# Mutations in a minibinder against a bacterial carrier domain-containing protein

The target was a carrier domain-containing protein from an Anaerolineae bacterium.

Target sequence: MTEEAIYGRLRTFICQELLHRPNYPLEPETSLIAGGLIDSFSLVQIGFFVEDEFQVRIPDKDFNVENLDTLQAISHYVVKALHR

Starting binder sequence: DEEKKEELKELREKLALKFMRTARRLGGKGETKKEIYNKAKEVIDEVLDEVEKEGIPEPEDIKKELIEKMSKKGGKDKKFQRYFIIAIINFLA

A model of the two together, with the target as the first chain:
């Protein structure tokens, strides 16, 4: 699965399910949690979505802003997890 | 005020991680952990919003206030979900 496909599914989930605004102009580097767009509970929802959607396991230590605060960071994390 | 709002935000962050770890422990397999977590989040979001609207309590009282409000709501939800939320709140204390 390509990083672009992962990015698209993540963007759809975040905009549609978390923001309730499917057409929100969410960019790859937009800060999700640190910028206040979503809260820390939503960070976990993103992580659980990633695990089920892409069949990867995120260790407890990786549920953090450094890994999950932007679409770009999340997509990169998933690609690395899938290619390992 | 701003300091109390920041402390409530930090509490939300701590709760989110504790809920995540508990949901993984209780569910452990795919959709079940998501269901447990999402329901717990729904309840705690509602409670925290009520706390904020009524005035943000002093930090030492925030835990007590959360437990009291969650107890009122938990009586009508699935028993393990209510127990899960209360157990996490008490553990954070």
């Amino acid at each position: 699965m390509t990083e672009e496909a992962i990015y698209g599914r993540l963007r759809t989930f975040i905009c549609q399910e978390l923001l309730h605004r499917p057409n929100y102009p969410l960019e790859p580097e937009t800060s999700l949690i640190a910028g206040g767009l979503i809260d820390s509970f939503s960070l976990v929802q993103i992580g659980f979505f990633v695990e089920d959607e892409f069949q990867v396991r995120i260790p407890d230590k990786d549920f953090n802003v450094e890994n999950l605060d932007t679409l770009q960071a999340i997509s990169h994390y998933v690609v690395k997890a899938l290619h390992r | 005020d701003e300091e109390k709002k920041e402390e409530l935000k930090e509490l939300r962050e701590k709760l989110a991680l504790k809920f995540m770890r508990t949901a993984r422990r209780l569910g452990g397999k795919g959709e079940t952990k998501k269901e447990i977590y999402n329901k717990a989040k729904e309840v705690i979001d509602e409670v925290l919003d009520e706390v904020e609207k009524e005035g943000i309590p002093e930090p030492e009282d925030i835990k007590k206030e959360l437990i009291e409000k969650m107890s009122k709501k938990g009586g009508k939800d699935k028993k393990f979900q209510r127990y899960f939320i209360i157990a996490i709140i008490n553990f954070l204390a």

All structures and binding effects described here were computed rather than measured, and they may be mistaken.

## L17R, R21T and E31Y

The prediction was that L17R, R21T and E31Y together greatly weakened binding relative to the starting design, the first reference. In binder helix 1, R21 had formed a salt bridge with target D60, and L17 had grazed target F63. In helix 2, E31 had just reached target D52. The mutant could not be placed reliably on the target. Loss of the salt bridge was a plausible cause, but the mutations were not tested separately. None was kept.

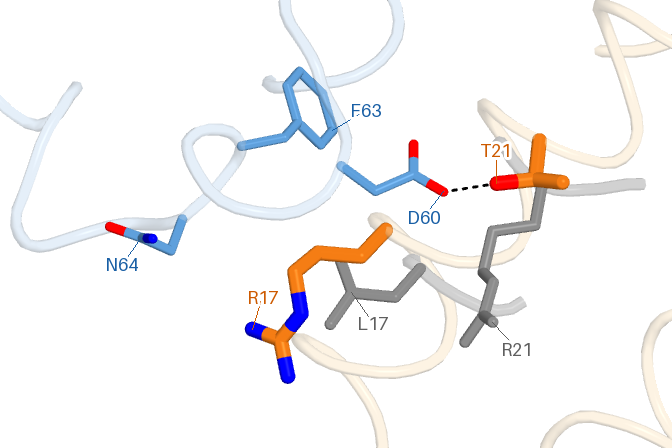
R21T and L17R near target D60, F63 and N64, with old side chains in gray, new ones in orange and target residues in blue. Throughout, dashed lines are the polar contacts of just the one model drawn; only those that persist from model to model count as bonds in the text.

## Y37V

Carrying Y37V, the binder was expected to attach far less firmly. The tyrosine in helix 2 had rested against target F41, V44, Q45 and F48 and hydrogen-bonded to the backbone of F41. Valine lacks both ring and hydroxyl, and this interface apparently could not make up for them. No dependable complex emerged, and the reference stood.

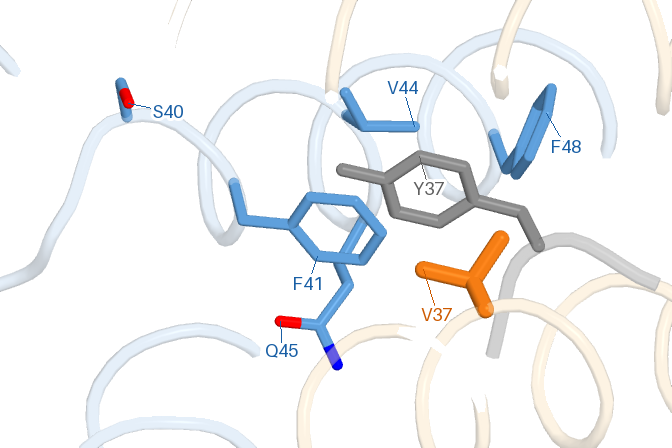
Y37V among target F41, V44, Q45 and F48.

## G30N

With G30N, predicted binding fell sharply. G30 lay in helix 2, in marginal contact with target D52, and the mutant had no well-defined binding mode. So faint a contact did not explain the loss, although glycine may have allowed a backbone shape or close approach that a side chain hindered. Glycine stayed.

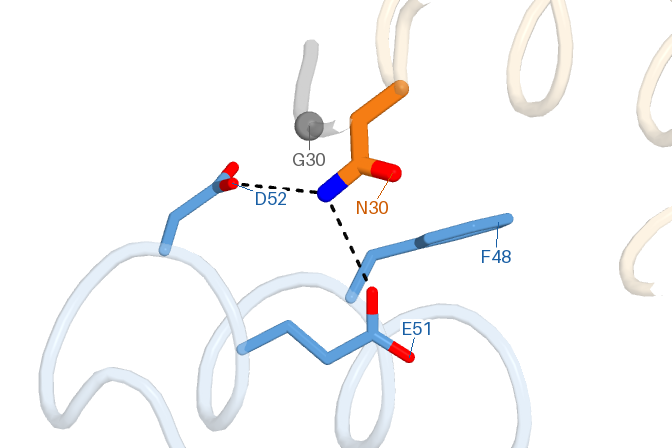
G30N beside target F48, E51 and D52.

## R24W

Modelling suggested that R24W severely weakened binding. From helix 1, R24 had formed salt bridges with target E51 and D60, hydrogen-bonded to the backbone of target I58, and lain against target F48, F63 and the like-charged R57. Tryptophan offers a broad nonpolar face but no charge, so it probably left the acidic residues poorly partnered. The mutant's placement was uncertain, and it was discarded.

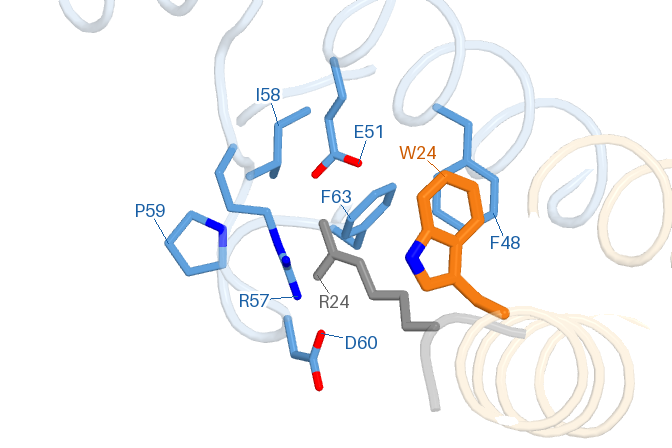
R24W overlaid on the reference pose, with target F48, E51, R57, I58, D60 and F63.

## G30Y

A binder bearing G30Y was predicted to hold the target less firmly. The glycine's glancing contact with target D52 gave way to a complex too uncertain to interpret. Tyrosine cost less than the smaller asparagine had, so bulk alone seemed not to explain the preference for glycine. The reference was unchanged.

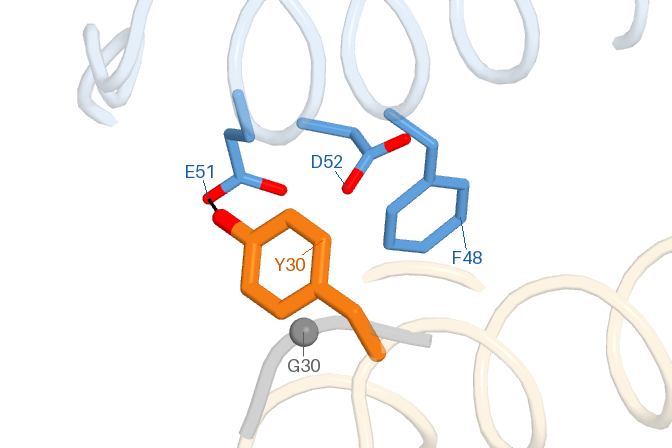
G30Y beside target F48, E51 and D52.

## M20I, E31D and I44V

For M20I, E31D and I44V together, computed binding dropped steeply. M20 in helix 1 had stretched across target V44, F48, D60 and F63. In helix 2, I44 had leaned on target F41, while E31 had only brushed target D52. No reliable docked structure was obtained. Branched isoleucine may have lacked the reach needed at position 20, though the other shortened side chains could also have contributed. All were dropped.

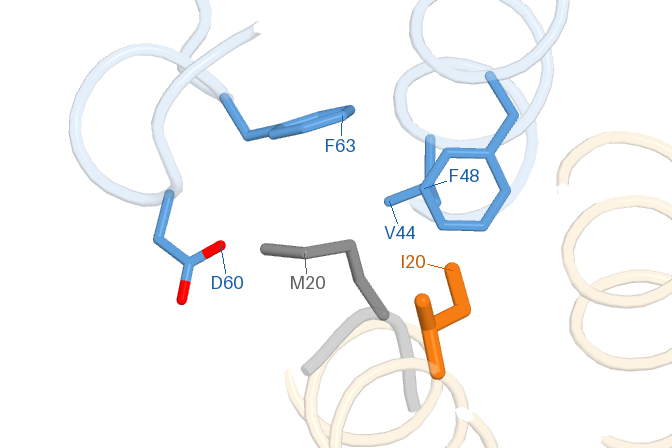
M20I overlaid on the reference pose, with target V44, F48, D60 and F63.

## F19E

The expectation for F19E was much weaker binding. F19 in helix 1 had met the aromatic ring of target F41. Glutamate put a charge in this nonpolar setting, where shedding water would probably be costly and might also disturb the binder's own packing. The mutant found no convincing position on the target and was set aside.

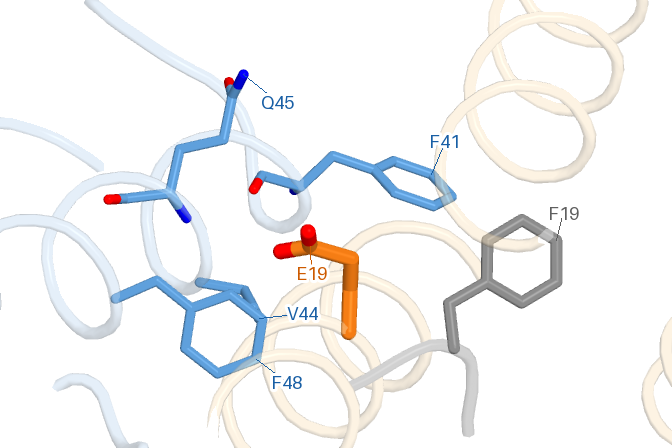
F19E overlaid on the reference pose, with target F41, V44, Q45 and F48.

## R24Q

With R24Q in place, the modelled binder attached far less firmly. Glutamine can donate hydrogen bonds, but it cannot reproduce arginine's salt bridges to target E51 and D60, and the bound arrangement was again unresolved. Together with R24W, this suggested that the acidic patch needed a positive partner. R24 was retained.

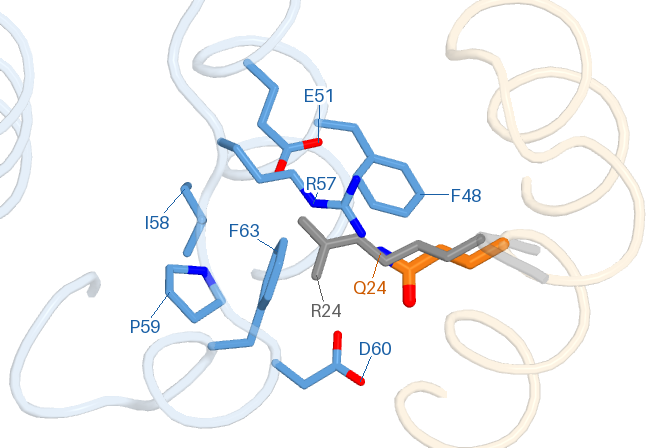
R24Q overlaid on the reference pose, with target F48, E51, R57, I58, D60 and F63.

## K41R

With K41R, predicted binding went up. The lysine in helix 2 had simply lain against target F41 and Q45. Arginine kept the F41 contact and added a salt bridge to target D39 and hydrogen bonds to target S42 and Q45. Its broad guanidinium group can engage several acceptors at once, which probably explained the gain.

Elsewhere, binder A23 met target F48, while binder R12 eased away from target F41 and binder Y37 lost its hydrogen bond to that residue's backbone. This mutant became the reference.

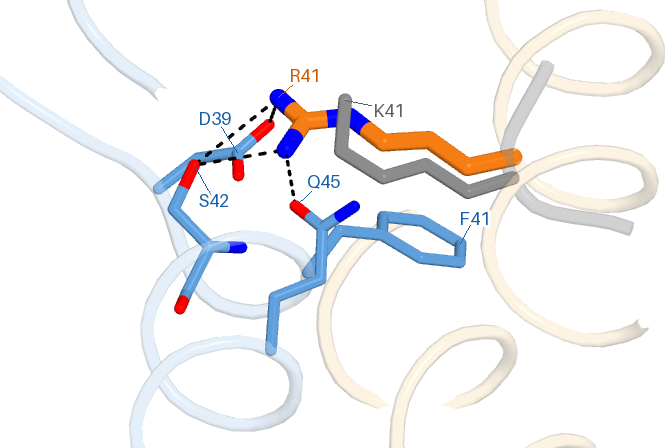
K41R with target D39, F41, S42 and Q45.

## E31P

The calculations indicated that E31P greatly weakened binding relative to the K41R reference. E31 had sat near the like charge of target D52, whereas proline made no lasting target contact. Contacts of binder M20 with target D60 and of binder A23 with target F48 also vanished. Proline restricts the backbone and may have distorted this part of helix 2, outweighing any relief of repulsion. It was not kept.

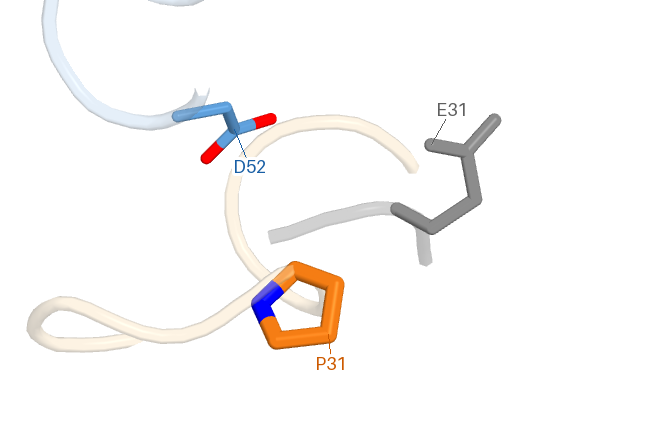
E31P near target D52.

## Y37V on the K41R background

Carrying Y37V alongside R41, the binder was predicted to attach much less firmly than the reference. Valine still touched target F41, Q45 and F48 but no longer reached target V44. Binder M20 lost contact with target D60, binder R24 left target F63, and binder N38 lost its hydrogen bond to target Q45. New contacts, including a salt bridge from binder K34 to target E17, evidently did not compensate. The smaller residue seemed to alter how the helices were seated, and the mutant was rejected.

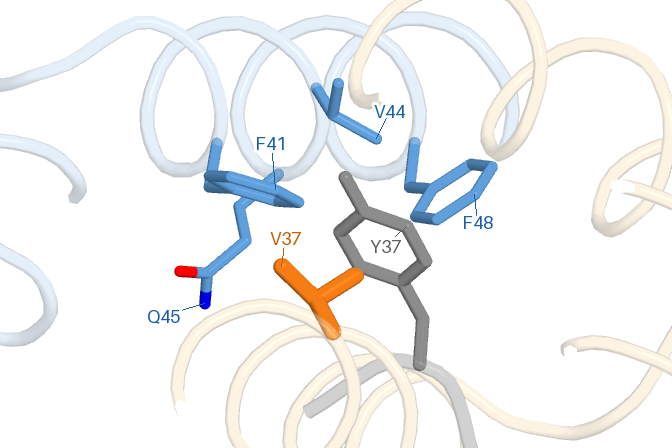
Y37V with target F41, V44, Q45 and F48.

## R12K, M20R and Y37V

For R12K, M20R and Y37V combined, computed binding rose. In helix 1, K12 settled against target D39 and F41, which R12 had only skimmed, and formed a salt bridge with D39. R20 preserved methionine's contacts with target V44, F48 and F63, while adding salt bridges to target E51 and D60 and a hydrogen bond to the backbone of target I58. V37 touched target F41, V44 and F48.

Binder L17 and R21 also came to rest on target F63 and D60, respectively. Binder K33 lost its salt bridge to target E51, and binder R41 its hydrogen bond to target Q45.

Arginine's nonpolar stem and charged tip appeared well suited to a hydrophobic surface edged with acids, but no single mutation could be credited. Y37V, damaging alone, was evidently accommodated in this company. All three mutations entered the reference.

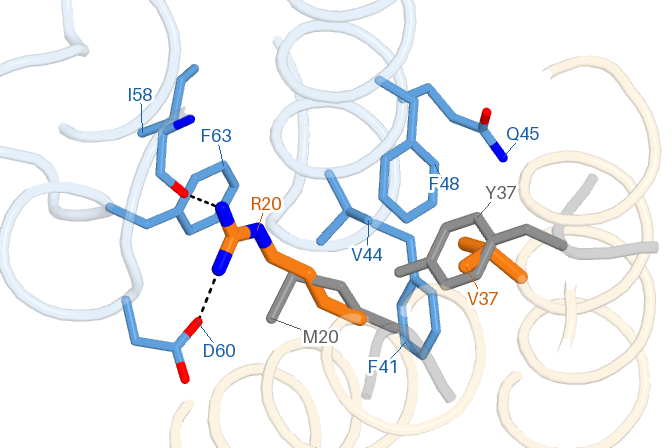
M20R and Y37V with target F41, V44, Q45, F48, I58, D60 and F63.

## R21Q, N38E and D61E

The forecast was that R21Q, N38E and D61E left binding about unchanged. Q21 lay against target D60 as arginine had, and E38 preserved the hydrogen bond from helix 2 to target Q45, which binder K34 now also touched. Position 61 in helix 3 had no persistent target contact in either form. A charge at position 21 thus seemed dispensable on this background. The reference was retained.

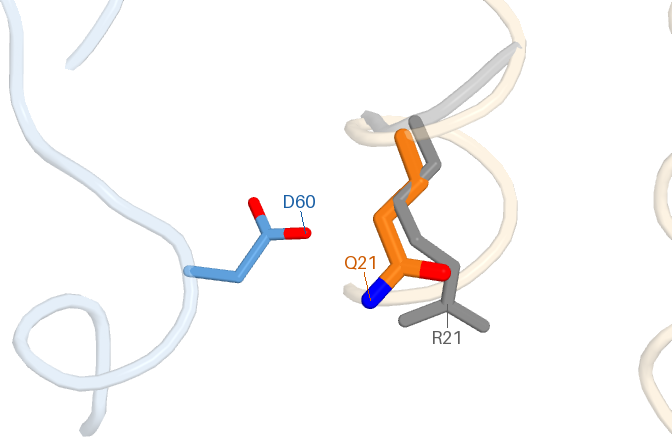
R21Q beside target D60.

## E58D

Bearing E58D, the binder was expected to attach more firmly. The residue lay in a binder loop, and neither glutamate nor aspartate touched the target consistently. The contacts therefore did not explain the gain, although the shorter side chain might have favored a useful loop conformation. E58D was carried forward.

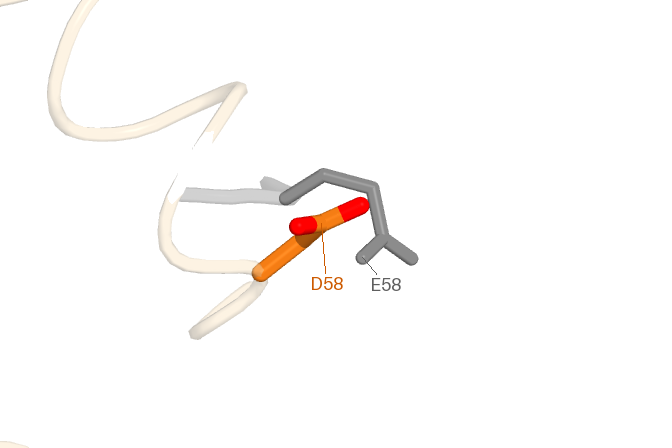
E58D in the binder, with no target residue near enough to be drawn.

## R24V

With R24V, predicted binding stayed roughly level. Valine kept the contact with target F48 but gave up the salt bridges to target E51 and D60 and the hydrogen bond to target I58. It also removed a like charge from beside target R57.

R24W and R24Q had been costly when binder position 20 held methionine. Now R20 engaged the same polar partners, plausibly making R24 redundant, although valine was never tried on the earlier background. The reference kept R24.

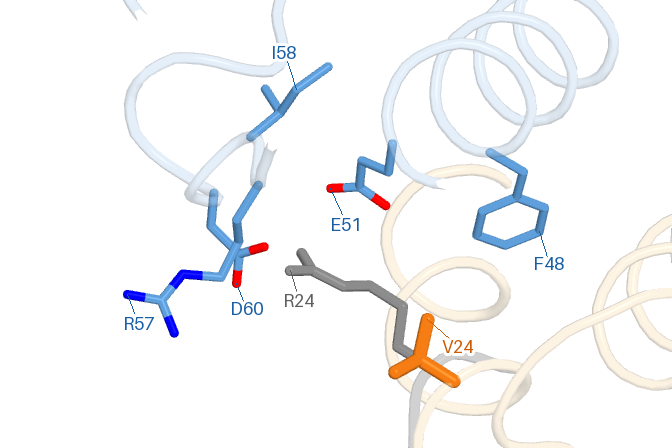
R24V with target F48, E51, R57, I58 and D60.

## K33R, I44V and R82K

The modelled effect of K33R, I44V and R82K was weaker binding. In helix 2, R33 retained lysine's contact with target F48 and salt bridge to target D52, and binder V44 still met target F41. Position 82 in helix 4 made no stable target contact before or after.

The differences lay elsewhere. Binder K34 and N38 lost hydrogen bonds to target Q45, and binder V37 parted from target V44. In exchange, binder F19 met target F41, binder R21 formed a salt bridge with target D60, and binder R41 hydrogen-bonded to target Q45. These conservative mutations may have shifted helix 2, but their individual effects could not be separated. None was adopted.

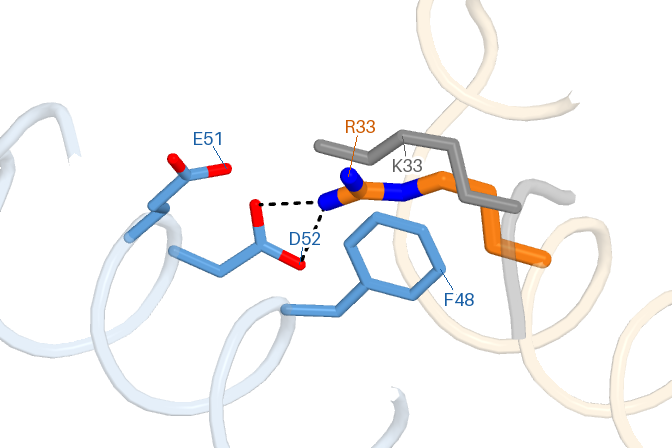
K33R with target F48, E51 and D52.

## The design carrying R12K, M20R, Y37V, K41R and E58D

The best design carried these five mutations. It was predicted to bind far better than the starting design, through a confidently modelled interface.

Final binder sequence: DEEKKEELKELKEKLALKFRRTARRLGGKGETKKEIVNKAREVIDEVLDEVEKEGIPDPEDIKKELIEKMSKKGGKDKKFQRYFIIAIINFLA

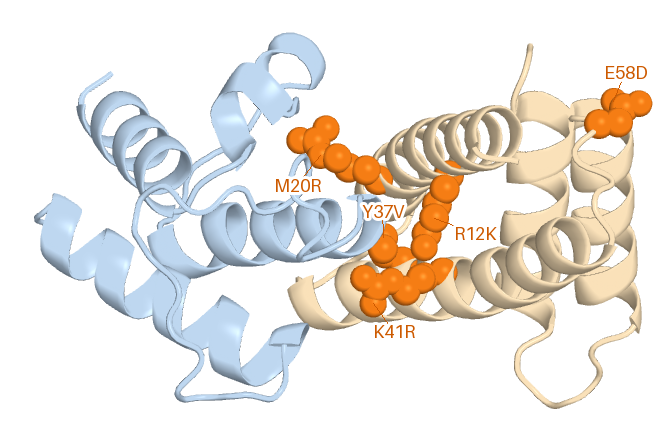
The whole final complex, with the target in pale blue, the binder in pale orange and side chains that differ from the start as orange spheres.

## What the predictions favored

The predictions favored a binder whose first two helices covered target F41, V44, F48 and F63 while presenting positive charges to the surrounding acids. On one side, arginine at binder position 41 joined target D39, F41 and S42, and gave the clearest gain traceable to an interface residue. Binder K12 also paired with target D39, with binder A16 and I44 supplying nonpolar cover for target F41.

On the other side, target E51, D60 and the I58 backbone appeared to need an arginine, supplied from binder position 24 at first and later from position 20 as well. Binder K33 paired with target D52. In between, binder position 37 called for a side chain that could cover nonpolar surface, with valine serving only alongside K12 and R20, and position 38 offered a hydrogen-bonding partner to target Q45.

The predictions argued against removing the binder's R24 without another arginine in reach, putting an acid in place of its F19, replacing its G30, or introducing proline at position 31. They also cautioned against judging a side chain apart from its neighbors, since both positions 24 and 37 tolerated change only after the surrounding interface had been altered.